The target was a SnoaL-like domain-containing protein.

Target sequence: MGRGYVNASAPPPSPRPYDRPMDEHISSDKRLQWLIDRAEIAEWLVRYARCIDRRDWTALQDSYTDDGVMQHGEASVPRAQMPELSAKILAGCASSHHLVGDPSIVIDGDHAVTHSHYIATHISEGTRVKRQGGGWYDCELQRTDRGWRFTRVRSTTAWRTGEPLQLH

Starting binder sequence: DDDDDDEDFDEAQILLFLLEQLLKEIKEMKKDGGDAEELKALEKEIKEIYKAIKNADERNPDDPRFFAARIRRFSRRLRRIRRRRR

Co-folded model of the target and the binder:
């Protein structure tokens, strides 16, 4: 289940200035497509953090395929229920701030997996930190006729401090 | 290792949320009529699992894979009932 150890976010090697070790079997069209795909996928992770912090649930849902899920452990939340759950998670906070690190990305045709670190801070009134936690997002994506979309966003908590999470 | 079991605590709360969603859906389907016996039976099973998760505390919870599998089965049963109405 974990995809965090794949070192797949490496872009194609930059051309070396002194030799021609670039594998000429890889066409420039395929390398360009890989870069375009990587850029789009990485942007979805940025948007994901932003959607949550802005409480923009329409944009959050739009980042997923119709059958996409948020996952934590064995709990799998379908797309239609993501706004209510997210609102319940954030209800005790005046604001939140999600920081997502640069992802490693593996692209295989029309499917991709990512691994990224996150830190999420939940803020009471003003700028006072209520709690903070960090961990990983392990994501699966599919290329659709609307571009790349998440099929699964799996969160794993590595550490936590502050007040415990309550869904009310 | 309890500090690292935030997954289990968060997981249990999310599982309870999912069961609450199923109960809401059953309540709506009862307003539409039909399948009352099957919906009542399903509702009873869901409430039993809800109680089991709430009564299992962090010291010794049942396996979350068991609860997650049951919730998926409840969802499939409810989808089948809904499909028959159409």
């Amino acid at each position: 289940m974990g995809r965090g150890y794949v070192n797949a976010s490496a872009p194609p090697p930059s051309p070396r200035p002194y030799d021609r070790p670039m594998d000429e079997h890889i066409s420039s069209d395929k390398r360009l497509q890989w870069l375009i795909d990587r850029a789009e996928i990485a942007e979805w992770l940025v948007r994901y953090a932003r959607c949550i912090d802005r409480r923009d649930w329409t944009a959050l849902q739009d980042s997923y395929t119709d059958d996409g899920v948020m996952q934590h452990g064995e709990a799998s939340v379908p797309r239609a229920q993501m706004p209510e759950l997210s609102a319940k998670i954030l209800a005790g906070c005046a604001s939140s701030h999600h920081l997502v690190g640069d992802p490693s990305i593996v692209i295989d045709g029309d499917h991709a997996v990512t691994h990224s670190h996150y830190i999420a801070t939940h803020i009471s009134e003003g700028t006072r930190v209520k709690r903070q936690g960090g961990g990983w997002y392990d994501c699966e994506l599919q290329r659709t006729d609307r571009g790349w979309r998440f099929t699964r966003v799996r969160s794993t908590t590595a550490w936590r401090t502050g007040e415990p999470l309550q869904l009310h | 290792d309890d500090d690292d079991d935030d997954e289990d605590f968060d997981e249990a709360q999310i599982l309870l949320f999912l069961l609450e969603q199923l109960l809401k859906e059953i309540k709506e389907m009862k307003k539409d009529g039909g399948d009352a016996e099957e919906l009542k039976a399903l509702e009873k099973e869901i409430k039993e699992i809800y109680k089991a998760i709430k009564n299992a505390d962090e010291r010794n919870p049942d396996d979350p894979r068991f609860f997650a599998a049951r919730i998926r089965r409840f969802s499939r049963r409810l989808r089948r009932i809904r499909r028959r109405r159409r």

All structures and binding outcomes here were predicted from models of the complex, not measured.

## Step 1: positions 9 and 17

The binder's substitutions were F to V at position 9, a loop site grazing target L165 and Q166, and F to W at position 17, which lay in helix 2 against target Q81, E84, L85 and K88. The pair seemed not to matter for predicted binding and was dropped. W17 also reached target L167, but V9 had no lasting contact and the binder shifted, perhaps offsetting any gain.

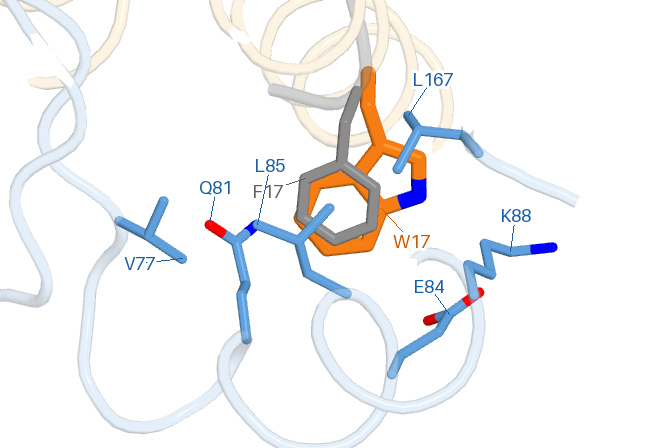
F to W at position 17 with target V77, Q81, E84, L85, K88 and L167, showing the old side chain in gray, the new in orange and the target in blue. Dashes in these pictures mark polar contacts in a single prediction; the description keeps to bonds found in a majority of the models.

## Step 2: positions 6 and 9

D to H at position 6 removed a helix 1 salt bridge to target R160, and F to V at position 9 again replaced the loosely engaged ring. Together they improved predicted affinity, and this became the working design. H6 touched target T156 and paired backbones with T157. V9 settled against target I89 and L165, and binder D8 gained a salt bridge to target R131. The segment probably fitted better as a whole.

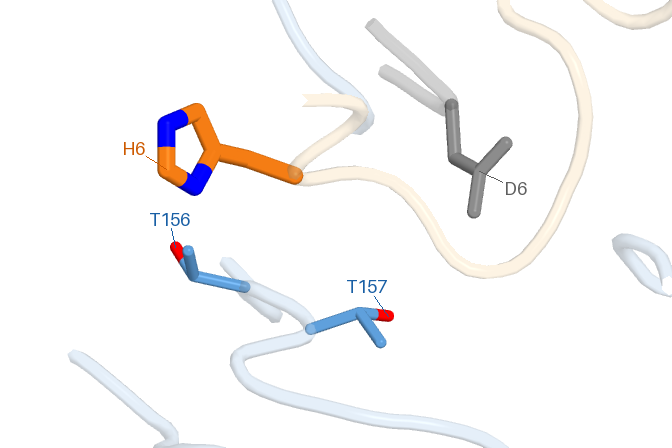
D to H at position 6 with target T156 and T157, the old binder overlaid on the new pose.

## Step 3: positions 4, 10 and 15

This step made D to R at position 4, which had no stable contact, D to N at position 10, which brushed target P164 and L165, and L to F at position 15, which rested on target A75. The prediction indicated an affinity gain, and all three entered the working design. F15 covered target E74 as well as A75, while the backbones of binder D5 and E7 hydrogen-bonded to target R160. Either the broader ring or the reduced negative charge may have helped.

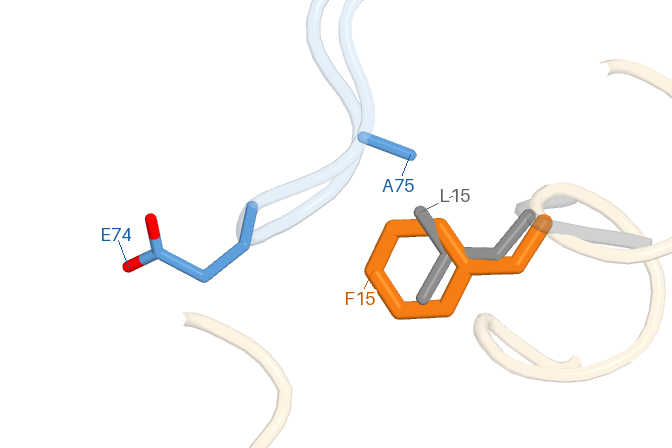
L to F at position 15 with target E74 and A75.

## Step 4: positions 8 and 65

D to A at position 8 replaced a loop residue bridging to target R131 and touching T157 and L165. R to E at position 65 altered a helix 4 residue against target E74. The modelled binder became less sticky, and neither was kept. A8 retained its backbone hydrogen bonds but lost the salt bridge, and E65 put a negative charge beside target E74, a plausible source of repulsion.

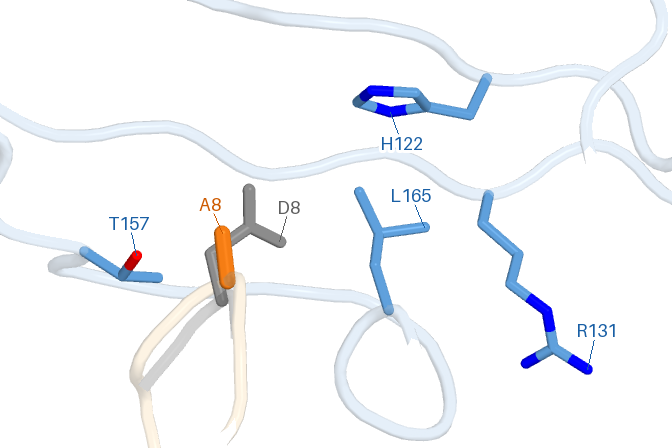
D to A at position 8 with target H122, R131, T157 and L165.

## Step 5: positions 8, 17 and 71

The substitutions were D to P at position 8, the partner of target R131, F to W at position 17, against the target's Q81–K88 helix, and I to T at position 71, which had no lasting contact. The change seemed to hurt predicted binding greatly and was discarded. P8 kept only its backbone bond to target L165, and W17 added no contacts. Proline lacks a backbone NH and restricts loop shape, which may have contributed.

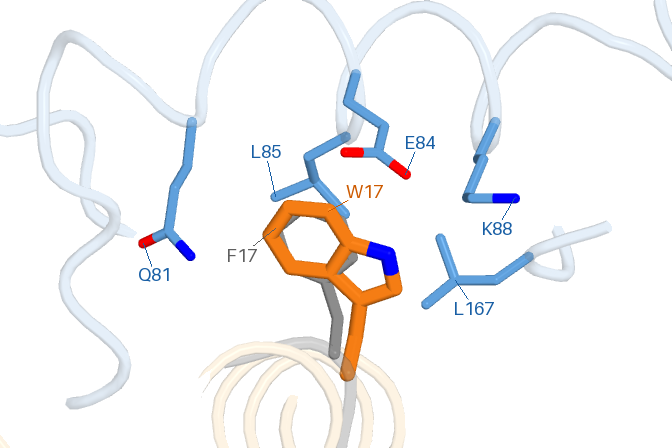
F to W at position 17 with target Q81, E84, L85, K88 and L167.

## Step 6: positions 17 and 68

F to W at position 17, on that same target helix, accompanied A to K at position 68, in helix 4 against target E74. Predicted binding suffered badly, and the working design stood. K68 formed a salt bridge with target E74, but binder L18 left target V77 and binder K24 lost its bridge to target E84. The added bulk may have disturbed the seating of helix 2.

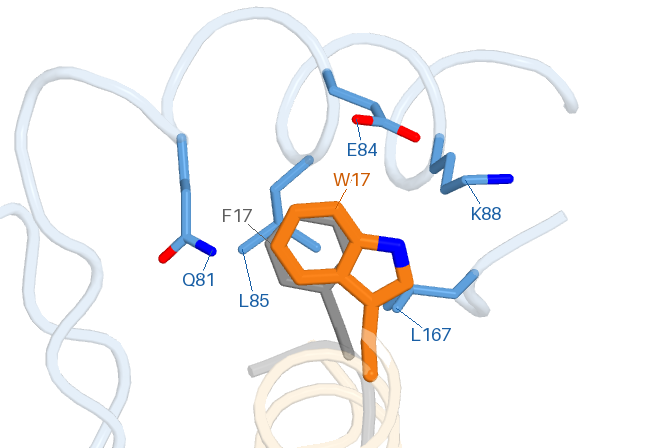
F to W at position 17 with target Q81, E84, L85, K88 and L167.

## Step 7: positions 11 and 18

In helix 2, E to D at position 11 shortened a side chain hydrogen-bonded to the backbone of target E74, and L to I at position 18 reshaped one touching target V77. Computed affinity was severely compromised, so both were dropped. I18 still met V77, but D11 merely skimmed target H72 through A75. Aspartate was probably too short for the original bond.

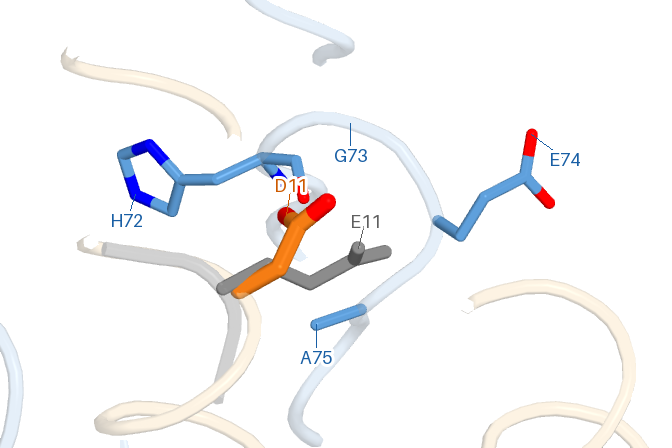
E to D at position 11 with target H72, G73, E74 and A75.

## Step 8: positions 65 and 68

R to Y at position 65 and A to Y at position 68 replaced two residues touching target E74. The model pointed to a large affinity loss, and neither was retained. Both rings met E74, but the binder moved and its D8 lost bonds to target R131 and T157. Two aromatics were perhaps too bulky here.

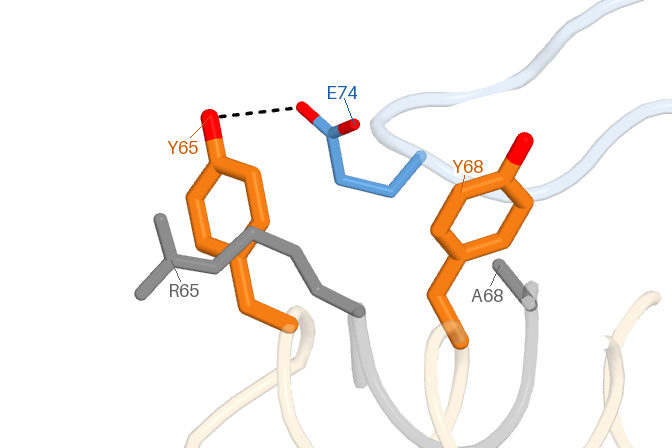
R to Y at position 65 and A to Y at position 68 with target E74.

## Step 9: positions 9, 14 and 65

The substitutions were V to A at position 9, against target I89 and L165, I to V at position 14, against target H72 and A75, and R to Q at position 65, against target E74. They made the binder less sticky in the prediction and were set aside. A9 traded target L165 for H72, V14 added L85, and Q65 stayed on E74. Smaller side chains may have encouraged the accompanying shift, which broke bonds to target R131 and R160.

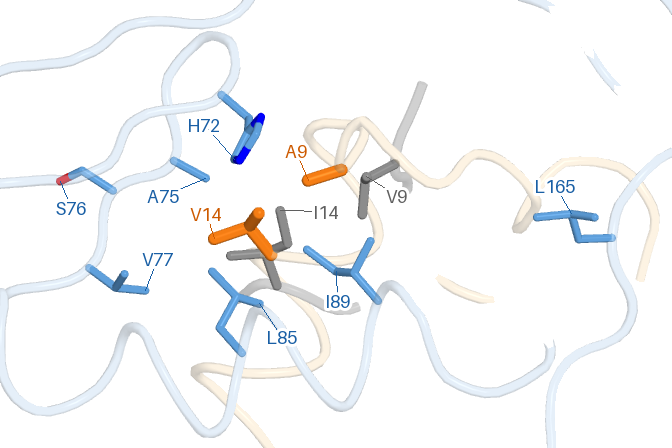
V to A at position 9 and I to V at position 14 with target H72, A75, S76, V77, L85, I89 and L165.

## Step 10: positions 8 and 28

D to W at position 8 removed the partner of target R131, alongside E to Q at position 28, which had no stable contact. The change seemed to do nothing to predicted binding and was not adopted. Neither new residue engaged the target, but the binder shifted, placing its R4 on target P164 and its H6 on target T157 and W159. These contacts may have compensated, suggesting that D8 was not indispensable.

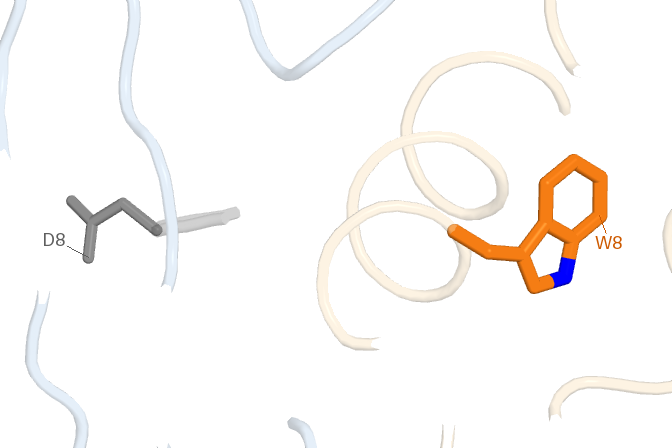
D to W at position 8, with the old binder overlaid on the new pose and no target residue near enough to draw.

## Step 11: positions 14, 17 and 68

This step combined I to H at position 14, on target H72 and A75, F to W at position 17, on the target's Q81–K88 helix, and A to N at position 68, on target E74. Modelled binding was much weaker, and the set was dropped. H14 hydrogen-bonded to target H72, N68 to the E74 backbone, and W17 reached V77. The binder moved and lost its bridge to target R131, possibly because the larger residues crowded the interface.

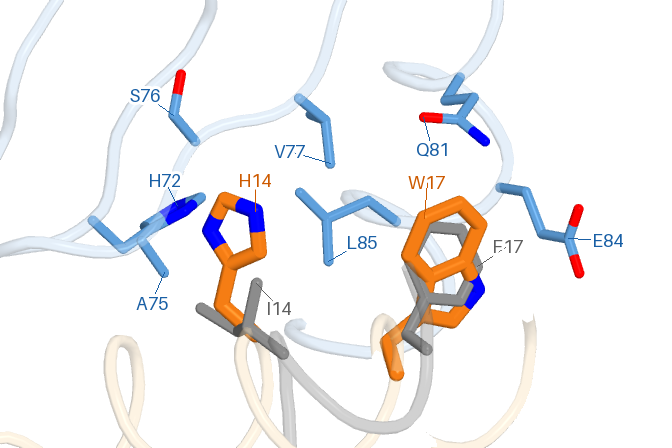
I to H at position 14 and F to W at position 17 with target H72, A75, S76, V77, Q81, E84 and L85.

## Step 12: positions 64 and 68

P to Y at position 64 and A to G at position 68 altered two helix 4 contacts with target E74. Predicted affinity was conserved, and the working design stayed unchanged. Both new residues only grazed E74, while binder R72 hydrogen-bonded to its backbone. Close packing by these two positions was apparently dispensable.

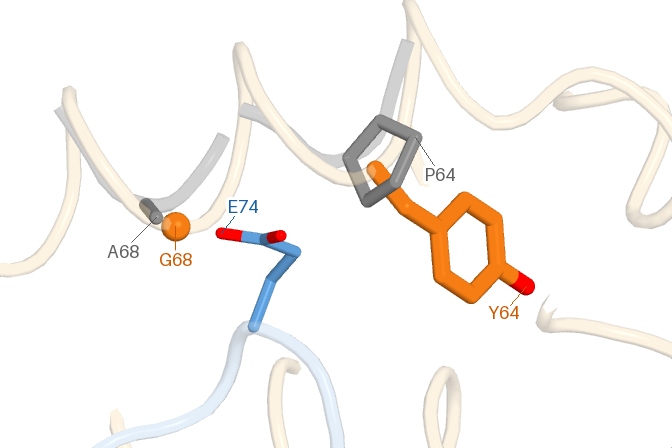
P to Y at position 64 and A to G at position 68 with target E74.

## Step 13: positions 8, 11 and 15

The substitutions were D to S at position 8, which bridged to target R131, E to D at position 11, which bonded to the target E74 backbone, and F to V at position 15, which covered target E74 and A75. The prediction signalled a steep affinity loss, and none was kept. S8 and V15 disengaged, and D11 bonded to target H72 in a shifted pose. Shortening three contacting residues probably removed too much support.

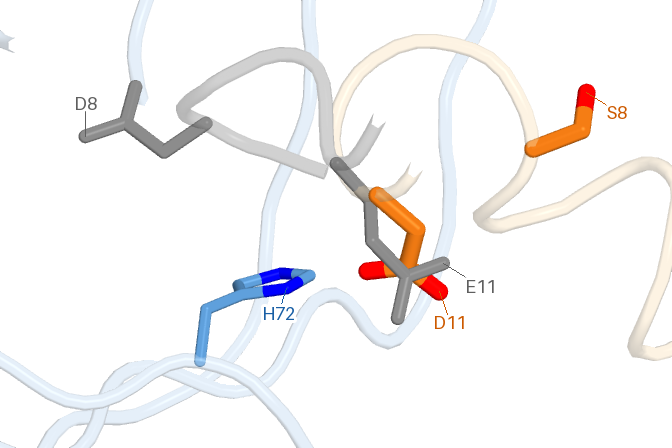
D to S at position 8 and E to D at position 11 with target H72, the old binder overlaid on the new pose.

## Step 14: positions 15, 24 and 65

F to Y at position 15, on target E74 and A75, came with K to R at position 24, bridged to target E84, and R to Q at position 65, on target E74. The binder was predicted to be far less sticky, so these were discarded. Y15 touched only A75, while R24 and Q65 kept their partners. Such small contact differences did not explain the size of the loss.

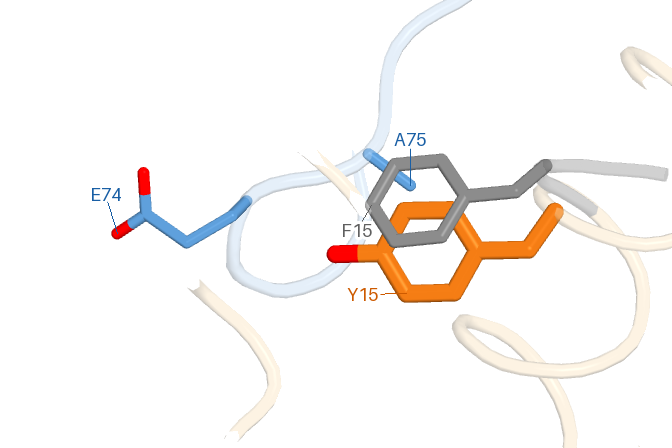
F to Y at position 15 with target E74 and A75.

## Step 15: positions 14 and 21

I to T at position 14, against target H72 and A75, was paired with Q to L at position 21, against target Q81. The change seemed to leave computed binding about the same and was not carried forward. T14 traded target H72 for L85, and L21 stayed on Q81. As the binder shifted, its N10 reached target H72 and I89, perhaps balancing lost bonds to R131 and R160.

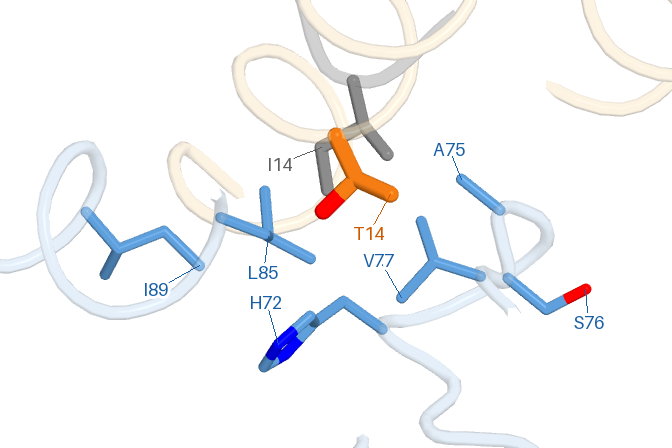
I to T at position 14 with target H72, A75, S76, V77, L85 and I89.

## Step 16: positions 7, 10 and 17

The substitutions were E to V at position 7, whose backbone bonded to target R160, N to M at position 10, barely reaching target P164 and L165, and F to M at position 17, on the target's Q81–K88 helix. They appeared to hurt predicted binding sharply and were dropped. V7 disengaged, M10 met target H72, I89 and L165, and M17 exchanged target K88 for V77. The new nonpolar contacts may have drawn the loop out of place.

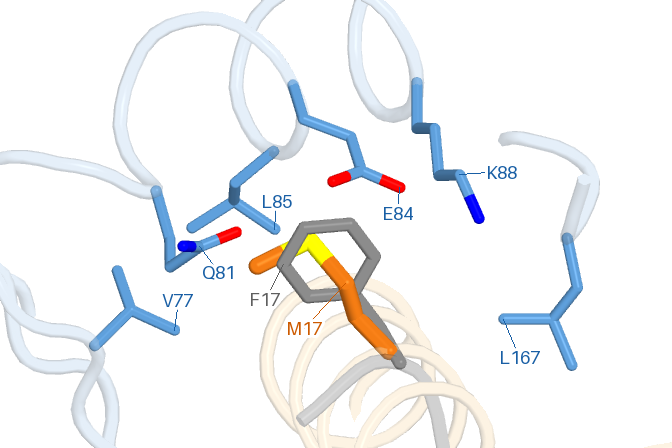
F to M at position 17 with target V77, Q81, E84, L85, K88 and L167.

## Step 17: positions 7 and 9

E to L at position 7, backbone-bonded to target R160, accompanied V to Y at position 9, against target I89 and L165. Predicted affinity was compromised, and the working design remained. L7 lost contact, while Y9 added target L167 and a hydrogen bond to the I89 backbone. Binder D8 switched from target R131 to R160, suggesting a less favorable loop arrangement.

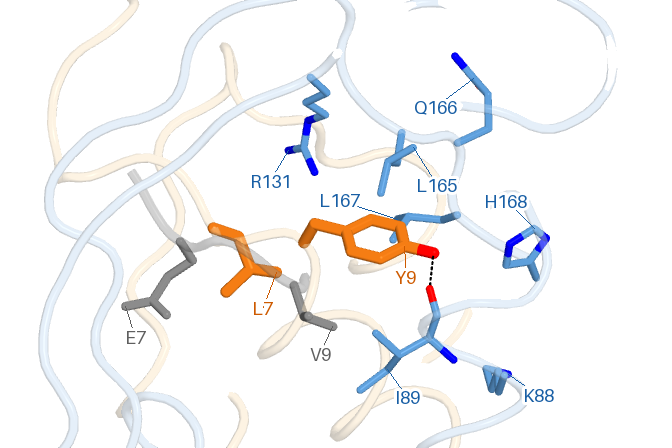
E to L at position 7 and V to Y at position 9 with target K88, I89, R131, L165, Q166, L167 and H168.

## Step 18: positions 14, 15 and 17

Helix 2 received I to M at position 14, on target H72 and A75, F to Y at position 15, on target E74 and A75, and F to M at position 17, on the target's Q81–K88 helix. The model indicated a major affinity loss, and none was retained. M14 spread toward target M70, V77 and L85, but Y15 lost E74 and M17 lost Q81. The long methionine at 14 may have displaced the binder, whose D8 left target R131.

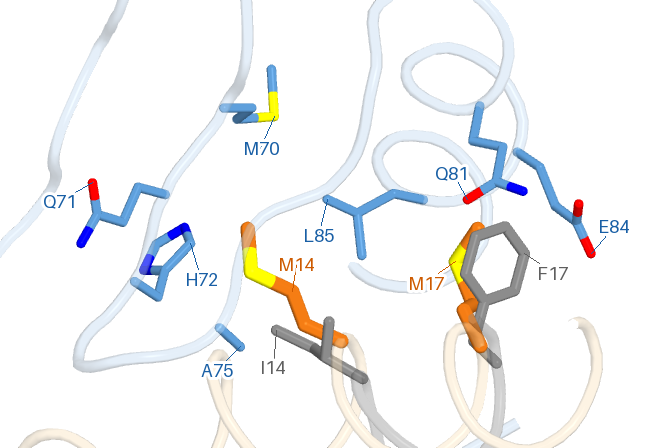
I to M at position 14 and F to M at position 17 with target M70, Q71, H72, A75, Q81, E84 and L85.

## The final design

The best design came from step 3 and carried R4, H6, V9, N10 and F15. It was predicted to bind far better than the start, with a confidently modelled interface.

Final binder sequence: DDDRDHEDVNEAQIFLFLLEQLLKEIKEMKKDGGDAEELKALEKEIKEIYKAIKNADERNPDDPRFFAARIRRFSRRLRRIRRRRR

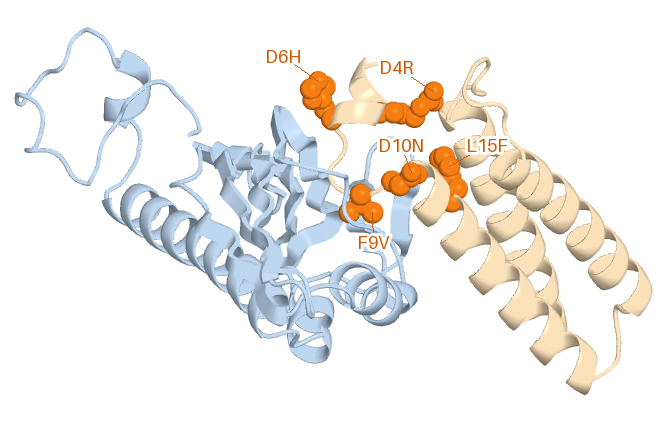
The final complex, with the target in pale blue, the binder in pale orange and side chains differing from the start as orange spheres.

## What the target wants

The predictions favored a binder whose residues 5 to 7 offered backbone hydrogen bonds to target R160, followed by D8 bridging to target R131 and a compact hydrophobic V9 against target I89 and L165. D8 proved replaceable in one shifted pose.

In helix 2, they favored E11, long enough to reach the target E74 backbone, and a branched residue such as I14 over target H72 and A75. Nonpolar F15, F17 and L18 covered target E74 and A75, the Q81–K88 helix and V77, respectively. Binder Q13 hydrogen-bonded to target Q166 and L167, and binder K24 paired with target E84. In helix 4, R65 and a small residue at 68 suited target E74.

The designs predicted to bind worse suggested avoiding aspartate at binder position 11, tyrosine or valine at 15, histidine or methionine at 14, nonpolar residues at 7, replacement of R65 and enlargement of 68. Tryptophan at 17 never accompanied a gain. Because substitutions always came in groups, these preferences were inferences, and extra local contacts often failed to help when the rest of the interface moved.